# Refining a minibinder against a Streptomyces cellulase

The starting design was a 74-residue minibinder directed at a cellulase family glycosylhydrolase from Streptomyces. Every structure and binding outcome described here was computed, not measured.

Target sequence: MISVHYYDPWDFAGTECGTITQWGPTATNPSKTSTWGQDYLDAQLKKMHDRFVTKGYPVVIGEYGAIDKSSFDSANNGYRADFAHTIAATAKKYGEVSLYWDNGVNGQYGFGLFDRRSSTVTQPGIVSAIMSGVGQ

Starting sequence: GSNVILPDASSRSRYRLVVLVADRDGRVSPRELRRALRASPRLARAYPRTLAWLERAAAAGREGDDNVIHVDLR

The two are predicted to dock like this:
Amino acid sequence: MISVHYYDPWDFAGTECGTITQWGPTATNPSKTSTWGQDYLDAQLKKMHDRFVTKGYPVVIGEYGAIDKSSFDSANNGYRADFAHTIAATAKKYGEVSLYWDNGVNGQYGFGLFDRRSSTVTQPGIVSAIMSGVGQ
Amino acid sequence: GSNVILPDASSRSRYRLVVLVADRDGRVSPRELRRALRASPRLARAYPRTLAWLERAAAAGREGDDNVIHVDLR
Repeated sequence: MISVHYYDPWDFAGTECGTITQWGPTATNPSKTSTWGQDYLDAQLKKMHDRFVTKGYPVVIGEYGAIDKSSFDSANNGYRADFAHTIAATAKKYGEVSLYWDNGVNGQYGFGLFDRRSSTVTQPGIVSAIMSGVGQ
Repeated sequence: GSNVILPDASSRSRYRLVVLVADRDGRVSPRELRRALRASPRLARAYPRTLAWLERAAAAGREGDDNVIHVDLR
């Protein structure tokens, strides 16, 4: 089984700074976006498909996600949802299972989608976006 | 270990979260992934070729971490 992680661009997904808070084709502020949009994402997952999936080797996106920067940009959680949706949908298109990285941190700089103590979903918008991505 | 999430639809609720235990490097074993896909008919139907491979790995006793190859996309 082949495992890959997807956090590109890291400036959006993981860098603990308020500068890059937007991603994807609907991003409205170029000063808040980085490189590597949906076409780059498709090319990376297509490369894995063409190398492995076509030869009968399963590929899993073993980690993906983006940290919460909503304290710097109120639109950030919407762009995190778009990122997760696009990864999930693109992986599904290529027959690749995608697994969201939840580090158990909810709020600023956390990947968290649910609170394990209360068993409540903390990012219902992101979870819905992932479900929509894999359902299509 | 860290956790990875595979959301799944439910007829009684909007969705449920299938939580998989990954190692420090974020690697999910074939055993963990097979368990997750078998947890739901919807997940099993979504990834039929992946599940078929995982069933063969289980039958051959090769569903551990030693059957995972991590690849860098760069």

The design held the target along two stretches of backbone. Binder N3 and I5 hydrogen-bonded to target D102 and Y100, while binder N67 through V71 paired with target M1 through S3. Around these, binder V4, L6, L20 and V28 gathered on target L99, and binder L73 lay against target V4, Y6, Q44 and M48.

Each candidate was made from the best design so far and compared with it. Replacements always refer to the binder.

## 1. I5R+V71S

Modeling suggested that, upon I5R+V71S, the binder lost much of its affinity. Arginine gave up the isoleucine's backbone bond to target Y100 and its packing on D102 and F114. Serine, in its loop, kept the backbone bond to target S3 but no longer covered I2, V4 and M48. The pose shifted, plausibly because both anchoring stretches had lost nonpolar contact.

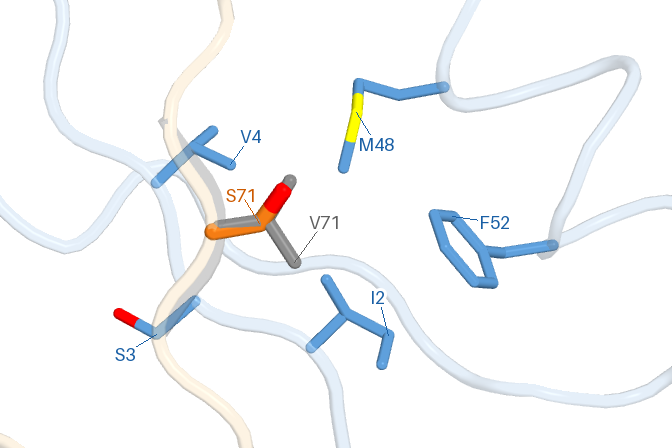
V71S beside target I2, S3, V4, M48 and F52, with the old side chain gray, the new one orange and target residues blue. Only one of the repeated predictions is pictured each time, with dashes for its possible hydrogen bonds; a bond that most other predictions lack is treated as absent in the text.

## 2. I5Q+T50M

The I5Q+T50M mutant was predicted to bind far less avidly than the best design so far. Glutamine made no lasting contact from the first strand, and the pose shifted. Methionine, in the third helix, added target V97 to the threonine's contact with P58, evidently without compensating.

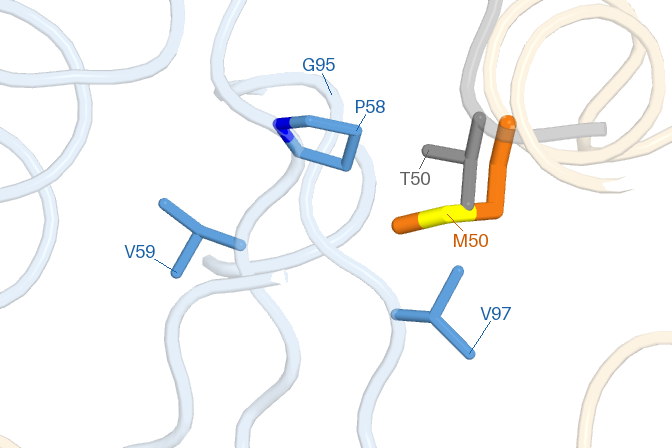
T50M with target P58, V59, G95 and V97.

## 3. P7I+L73I

P7I+L73I seemed to help predicted binding, and this candidate became the best design so far. In the first strand, proline had touched target I130 and M131, whereas isoleucine touched V127 and I130. Isoleucine suits both a strand and a nonpolar helical face. Position 73 kept the same partners, though the two effects were not separated.

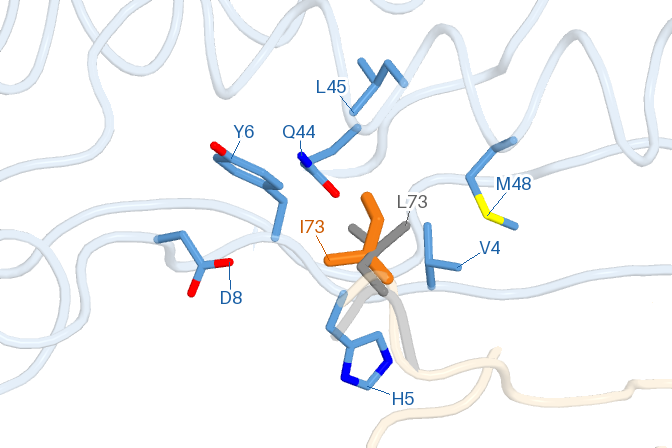
L73I among target V4, Y6, Q44 and M48.

## 4. R14P+L17V

R14P+L17V likely disfavored complex formation in the model. Binder R14 had only grazed target M131, and valine still reached F114 as leucine had. The contacts explained little, but proline lacks a backbone NH and may have disturbed the second strand.

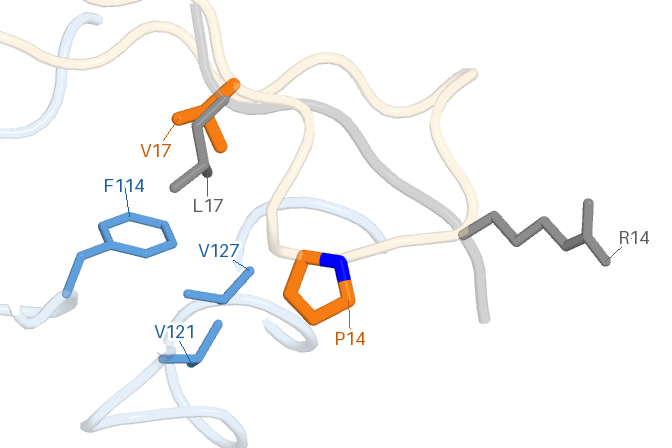
L17V and R14P near target F114, V121 and V127.

## 5. I5V+I69R

With I5V+I69R, the modeled binder lost affinity. Valine kept the backbone bond to target Y100 and rested on that residue instead of D102 and F114. Arginine preserved the third strand's bonds to target M1 and S3 and its contact with I2. The shorter reach of valine may have mattered in this setting.

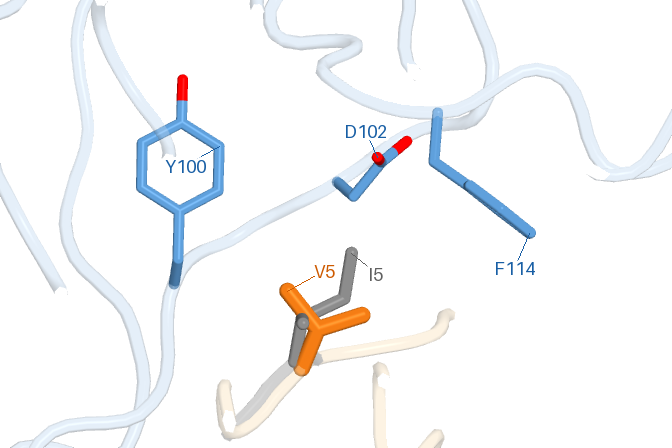
I5V with target Y100, D102 and F114.

## 6. I5L+T50I

The I5L+T50I mutant was expected to bind much less avidly. Leucine retained target Y100 and D102 but missed F114. Isoleucine at position 50 added target E96 and V97, while binder L33 left target V60. Either altered branching in the strand or added bulk in the helix could have been responsible.

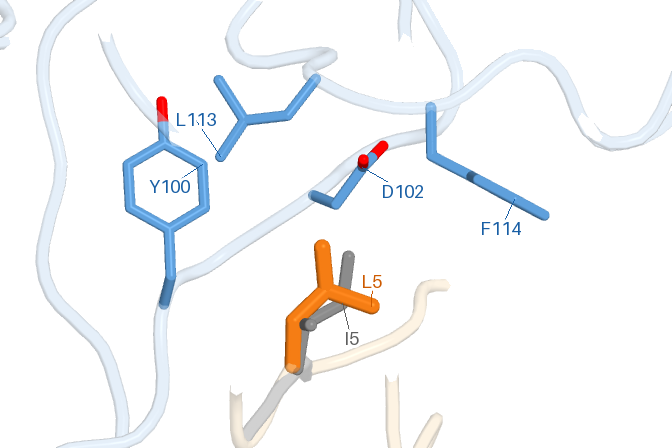
I5L with target Y100, D102, L113 and F114.

## 7. W53Y+I73F

W53Y+I73F appeared to hurt predicted binding. The smaller tyrosine, in the third helix, kept target P58 but lost M1. Phenylalanine retained the partners of position 73 and added target L45, so reaching more residues did not ensure a better design.

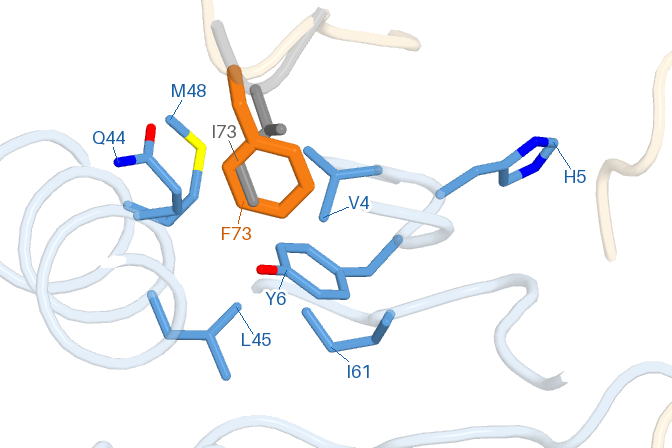
I73F among target V4, Y6, Q44, L45 and M48.

## 8. I5V+R14P+I69R

Computation indicated that I5V+R14P+I69R disfavored the complex. Valine touched only target D102, without the bond to Y100. Proline stayed marginal, and R69 kept its strand pairing, although neighboring binder H70 lost its bond to target S3. Both backbone anchors thus seemed to have loosened.

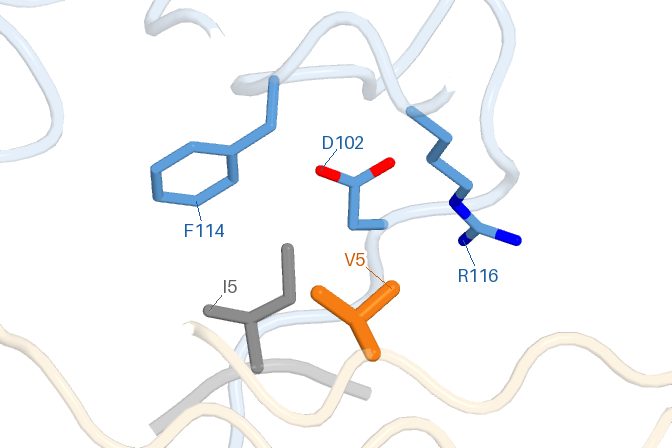
I5V near target D102, F114 and R116, with the old binder laid onto the new pose.

## 9. V28D+R42K+R74E

Modeling suggested a large loss of affinity upon V28D+R42K+R74E, and the pose shifted. Aspartate abandoned target L99 to hydrogen-bond with S3, bringing charge to a nonpolar cluster. Glutamate at the binder's end forfeited the arginine's salt bridge to target D8, which it would tend to repel, and its contact with W36. Lysine newly touched target Q136. The first two replacements were the likelier causes.

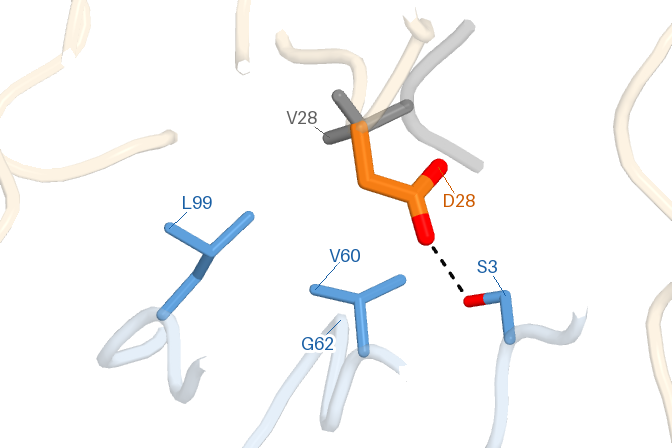
V28D with target S3, V60, G62 and L99.

## 10. S2R+R12V+V28I

The S2R+R12V+V28I mutant was predicted to bind less avidly. Binder position 2 left target W101 and merely brushed R116, and position 12 lost a faint contact with target M131. Isoleucine only skimmed target L99, where valine had sat firmly, suggesting that this loop site depended on shape as well as hydrophobicity.

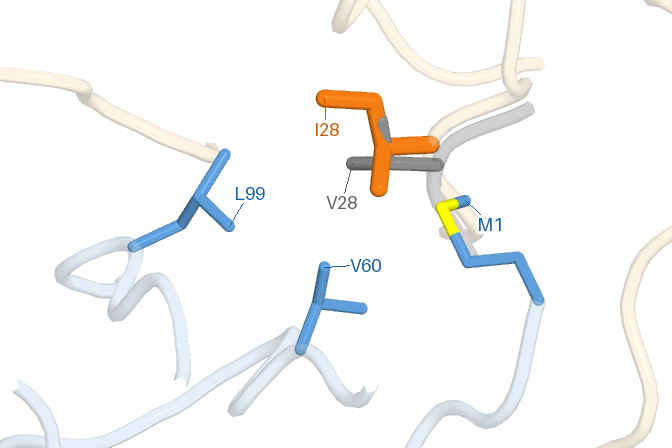
V28I with target M1, V60 and L99.

## 11. L37M+R74N

L37M+R74N seemed to weaken modeled binding. Methionine, in the first helix, lost the leucine's contact with target V97. Short, neutral asparagine could neither form a salt bridge with target D8 nor cover W36, again pointing to the value of binder R74.

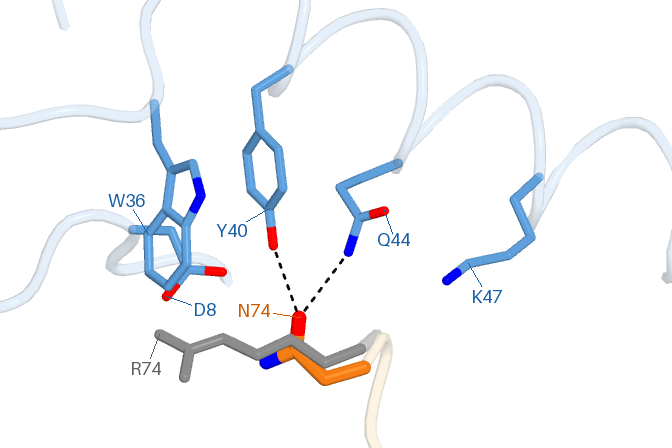
R74N near target D8, W36, Y40, Q44 and K47.

## 12. L37F+I69V

L37F+I69V likely disfavored association in the model. Phenylalanine still met target V97, and valine kept its contacts with target M1, I2 and S3. The local contacts gave no explanation, though elsewhere binder G26 and L33 lost target H5 and V60.

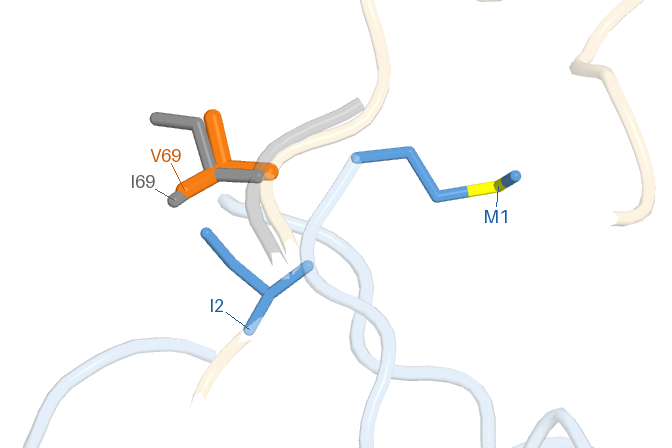
I69V beside target M1 and I2.

## 13. I5D+A9V

Upon I5D+A9V, the modeled binder roughly retained its affinity, and the candidate was not carried forward. Aspartate traded the isoleucine's contacts for a salt bridge with target R116. Valine, further along the strand, added target V127 to M131. These gains may have offset the lost backbone bonds to target Y100 and D102.

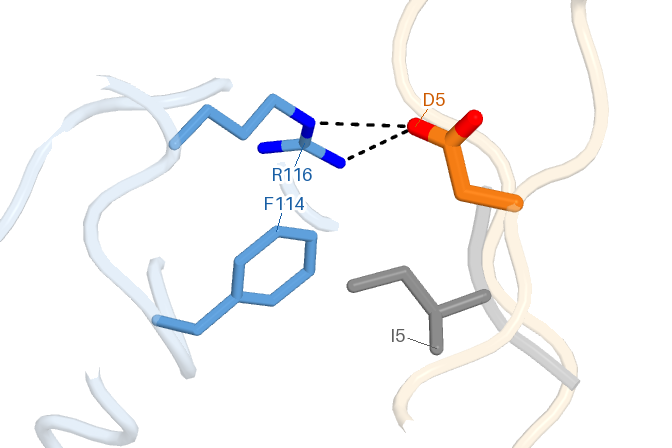
I5D near target F114 and R116, with the old binder laid onto the new pose.

## 14. S11R+R49A

The S11R+R49A mutant was expected to bind less avidly. Binder S11 had scarcely reached target M131, and neither new residue, nor the original R49, held a stable contact. Binder I73 lost target Y6, but the contacts offered no direct explanation.

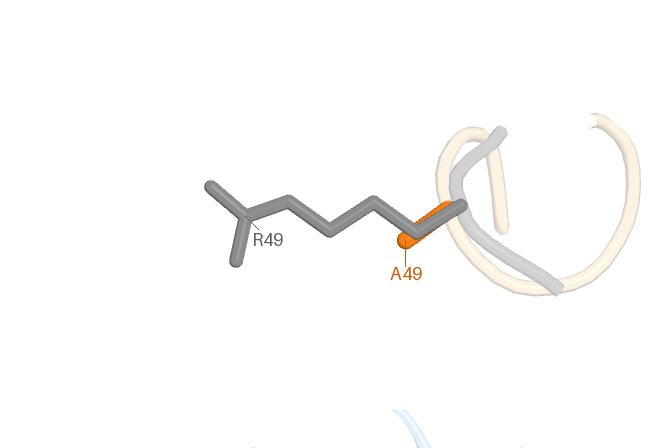
R49A, with no target residue close enough to be drawn.

## 15. V4N+V19R

V4N+V19R appeared to help predicted binding, giving a new best design so far. Valine at position 4 had rested on target L99, Y100 and W101. Asparagine kept L99 and hydrogen-bonded to the backbone of target G62. Arginine reached target F114 and R116 from a second-strand position that had been out of contact. The new bond and packing may have outweighed repulsion between the two arginines.

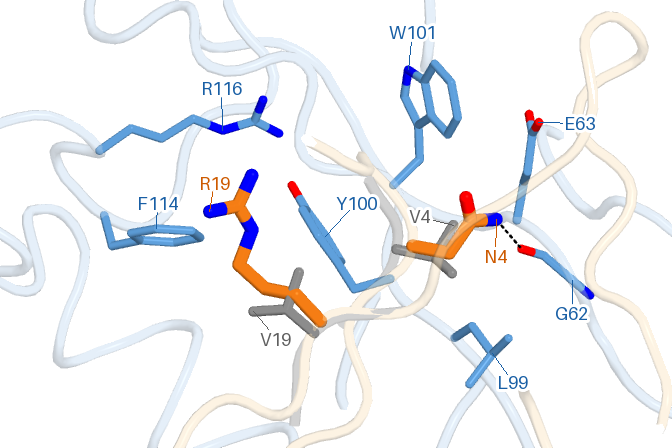
V4N and V19R with target G62, L99, W101, F114 and R116.

## 16. I5V+I69R+I73L

I5V+I69R+I73L likely favored complex formation in the model and became the best design so far. Valine kept the bond to target Y100 and packed on Y100 and D102, though not F114. Positions 69 and 73 retained their partners, and binder V68 gained target M1. I5V+I69R had fared worse in candidate 5, so the restored leucine or the newly acquired binder N4 and R19 may have made the difference.

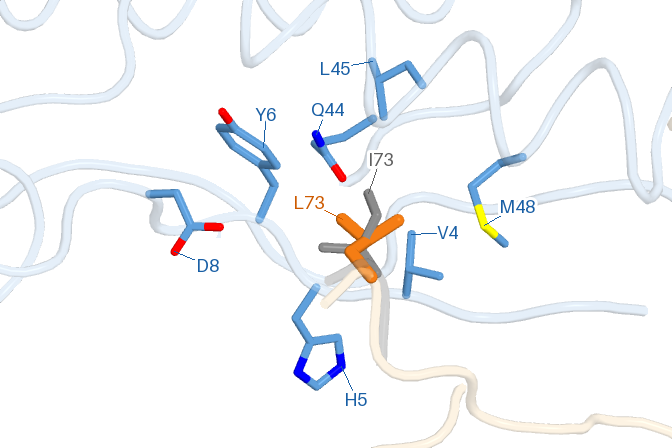
I73L among target V4, Y6, Q44 and M48.

## 17. Y15V+V68I

Modeling suggested that Y15V+V68I cost the binder affinity. The second-strand tyrosine had spanned target F114, V127 and M131, whereas valine reached V121 and V127. Binder I7 also lost target F114. Isoleucine at position 68 added target S3, so loss of the broad aromatic ring was the likelier cause.

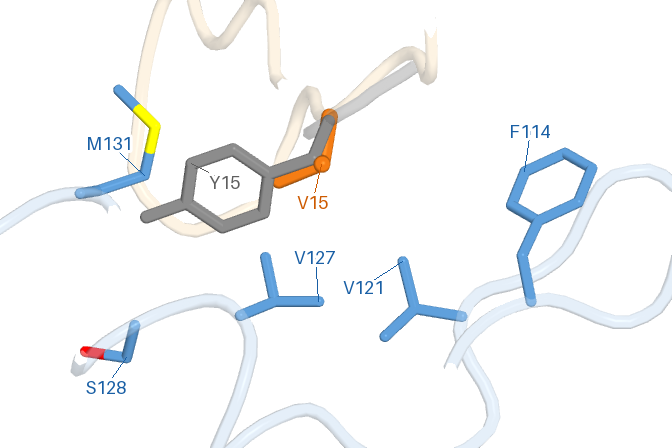
Y15V with target F114, V121, V127 and M131.

## 18. A9M+L17K+R42Q

The A9M+L17K+R42Q mutant was predicted to bind less avidly. Methionine firmed up contact with target M131, but glutamine lost the second helix's hydrogen bond to target Q136. Lysine stayed on target F114 while placing positive charge near R116. With binder R19 already there, further charge may have been costly.

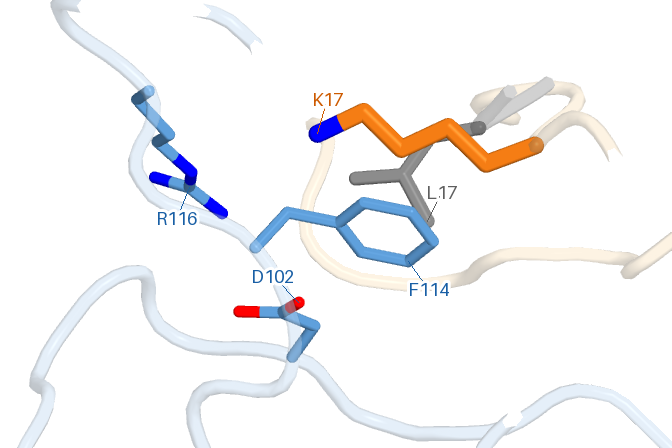
L17K near target D102, F114 and R116.

## The final design and its lessons

Candidate 16 was the best overall and was predicted to bind far better than the start. It carried V4N, I5V, P7I, V19R and I69R, with position 73 back at leucine.

Final sequence: GSNNVLIDASSRSRYRLVRLVADRDGRVSPRELRRALRASPRLARAYPRTLAWLERAAAAGREGDDNVRHVDLR

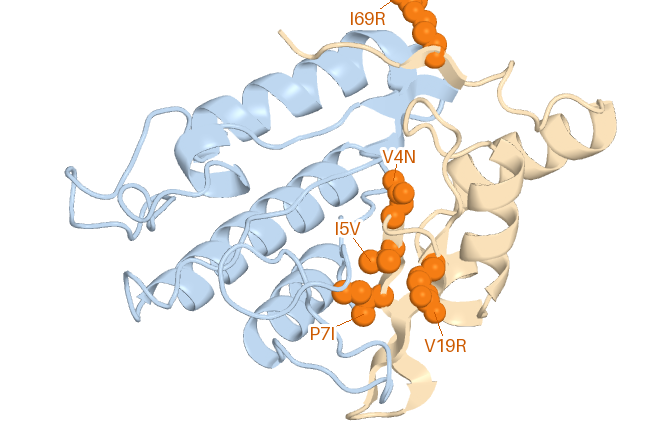
The final complex, with the target pale blue, the binder pale orange and side chains that differ from the start as orange spheres.

The predictions favored backbone pairing with target M1 through S3 and with Y100 and D102. Binder position 69 could pair as either isoleucine or arginine. Position 5 did best as isoleucine or valine, depending on context, although aspartate was tolerated alongside A9V.

They also favored nonpolar cover: binder I7, Y15 and L17 on the target surface formed by F114, V127, I130 and M131; V28 on target L99; W53 on target M1 and P58; and V71 and an aliphatic residue 73 around target M48. Useful polar partners appeared to be binder N4 for target G62 and binder R74 for target D8. Binder R19 arrived with N4, so its own contribution remained uncertain.

The models argued against arginine, glutamine or leucine at binder position 5, proline at 14, charge at 17 or 28, extra bulk at 50, and loss of the arginine at 74. Because every candidate combined replacements, each of these preferences remained an inference.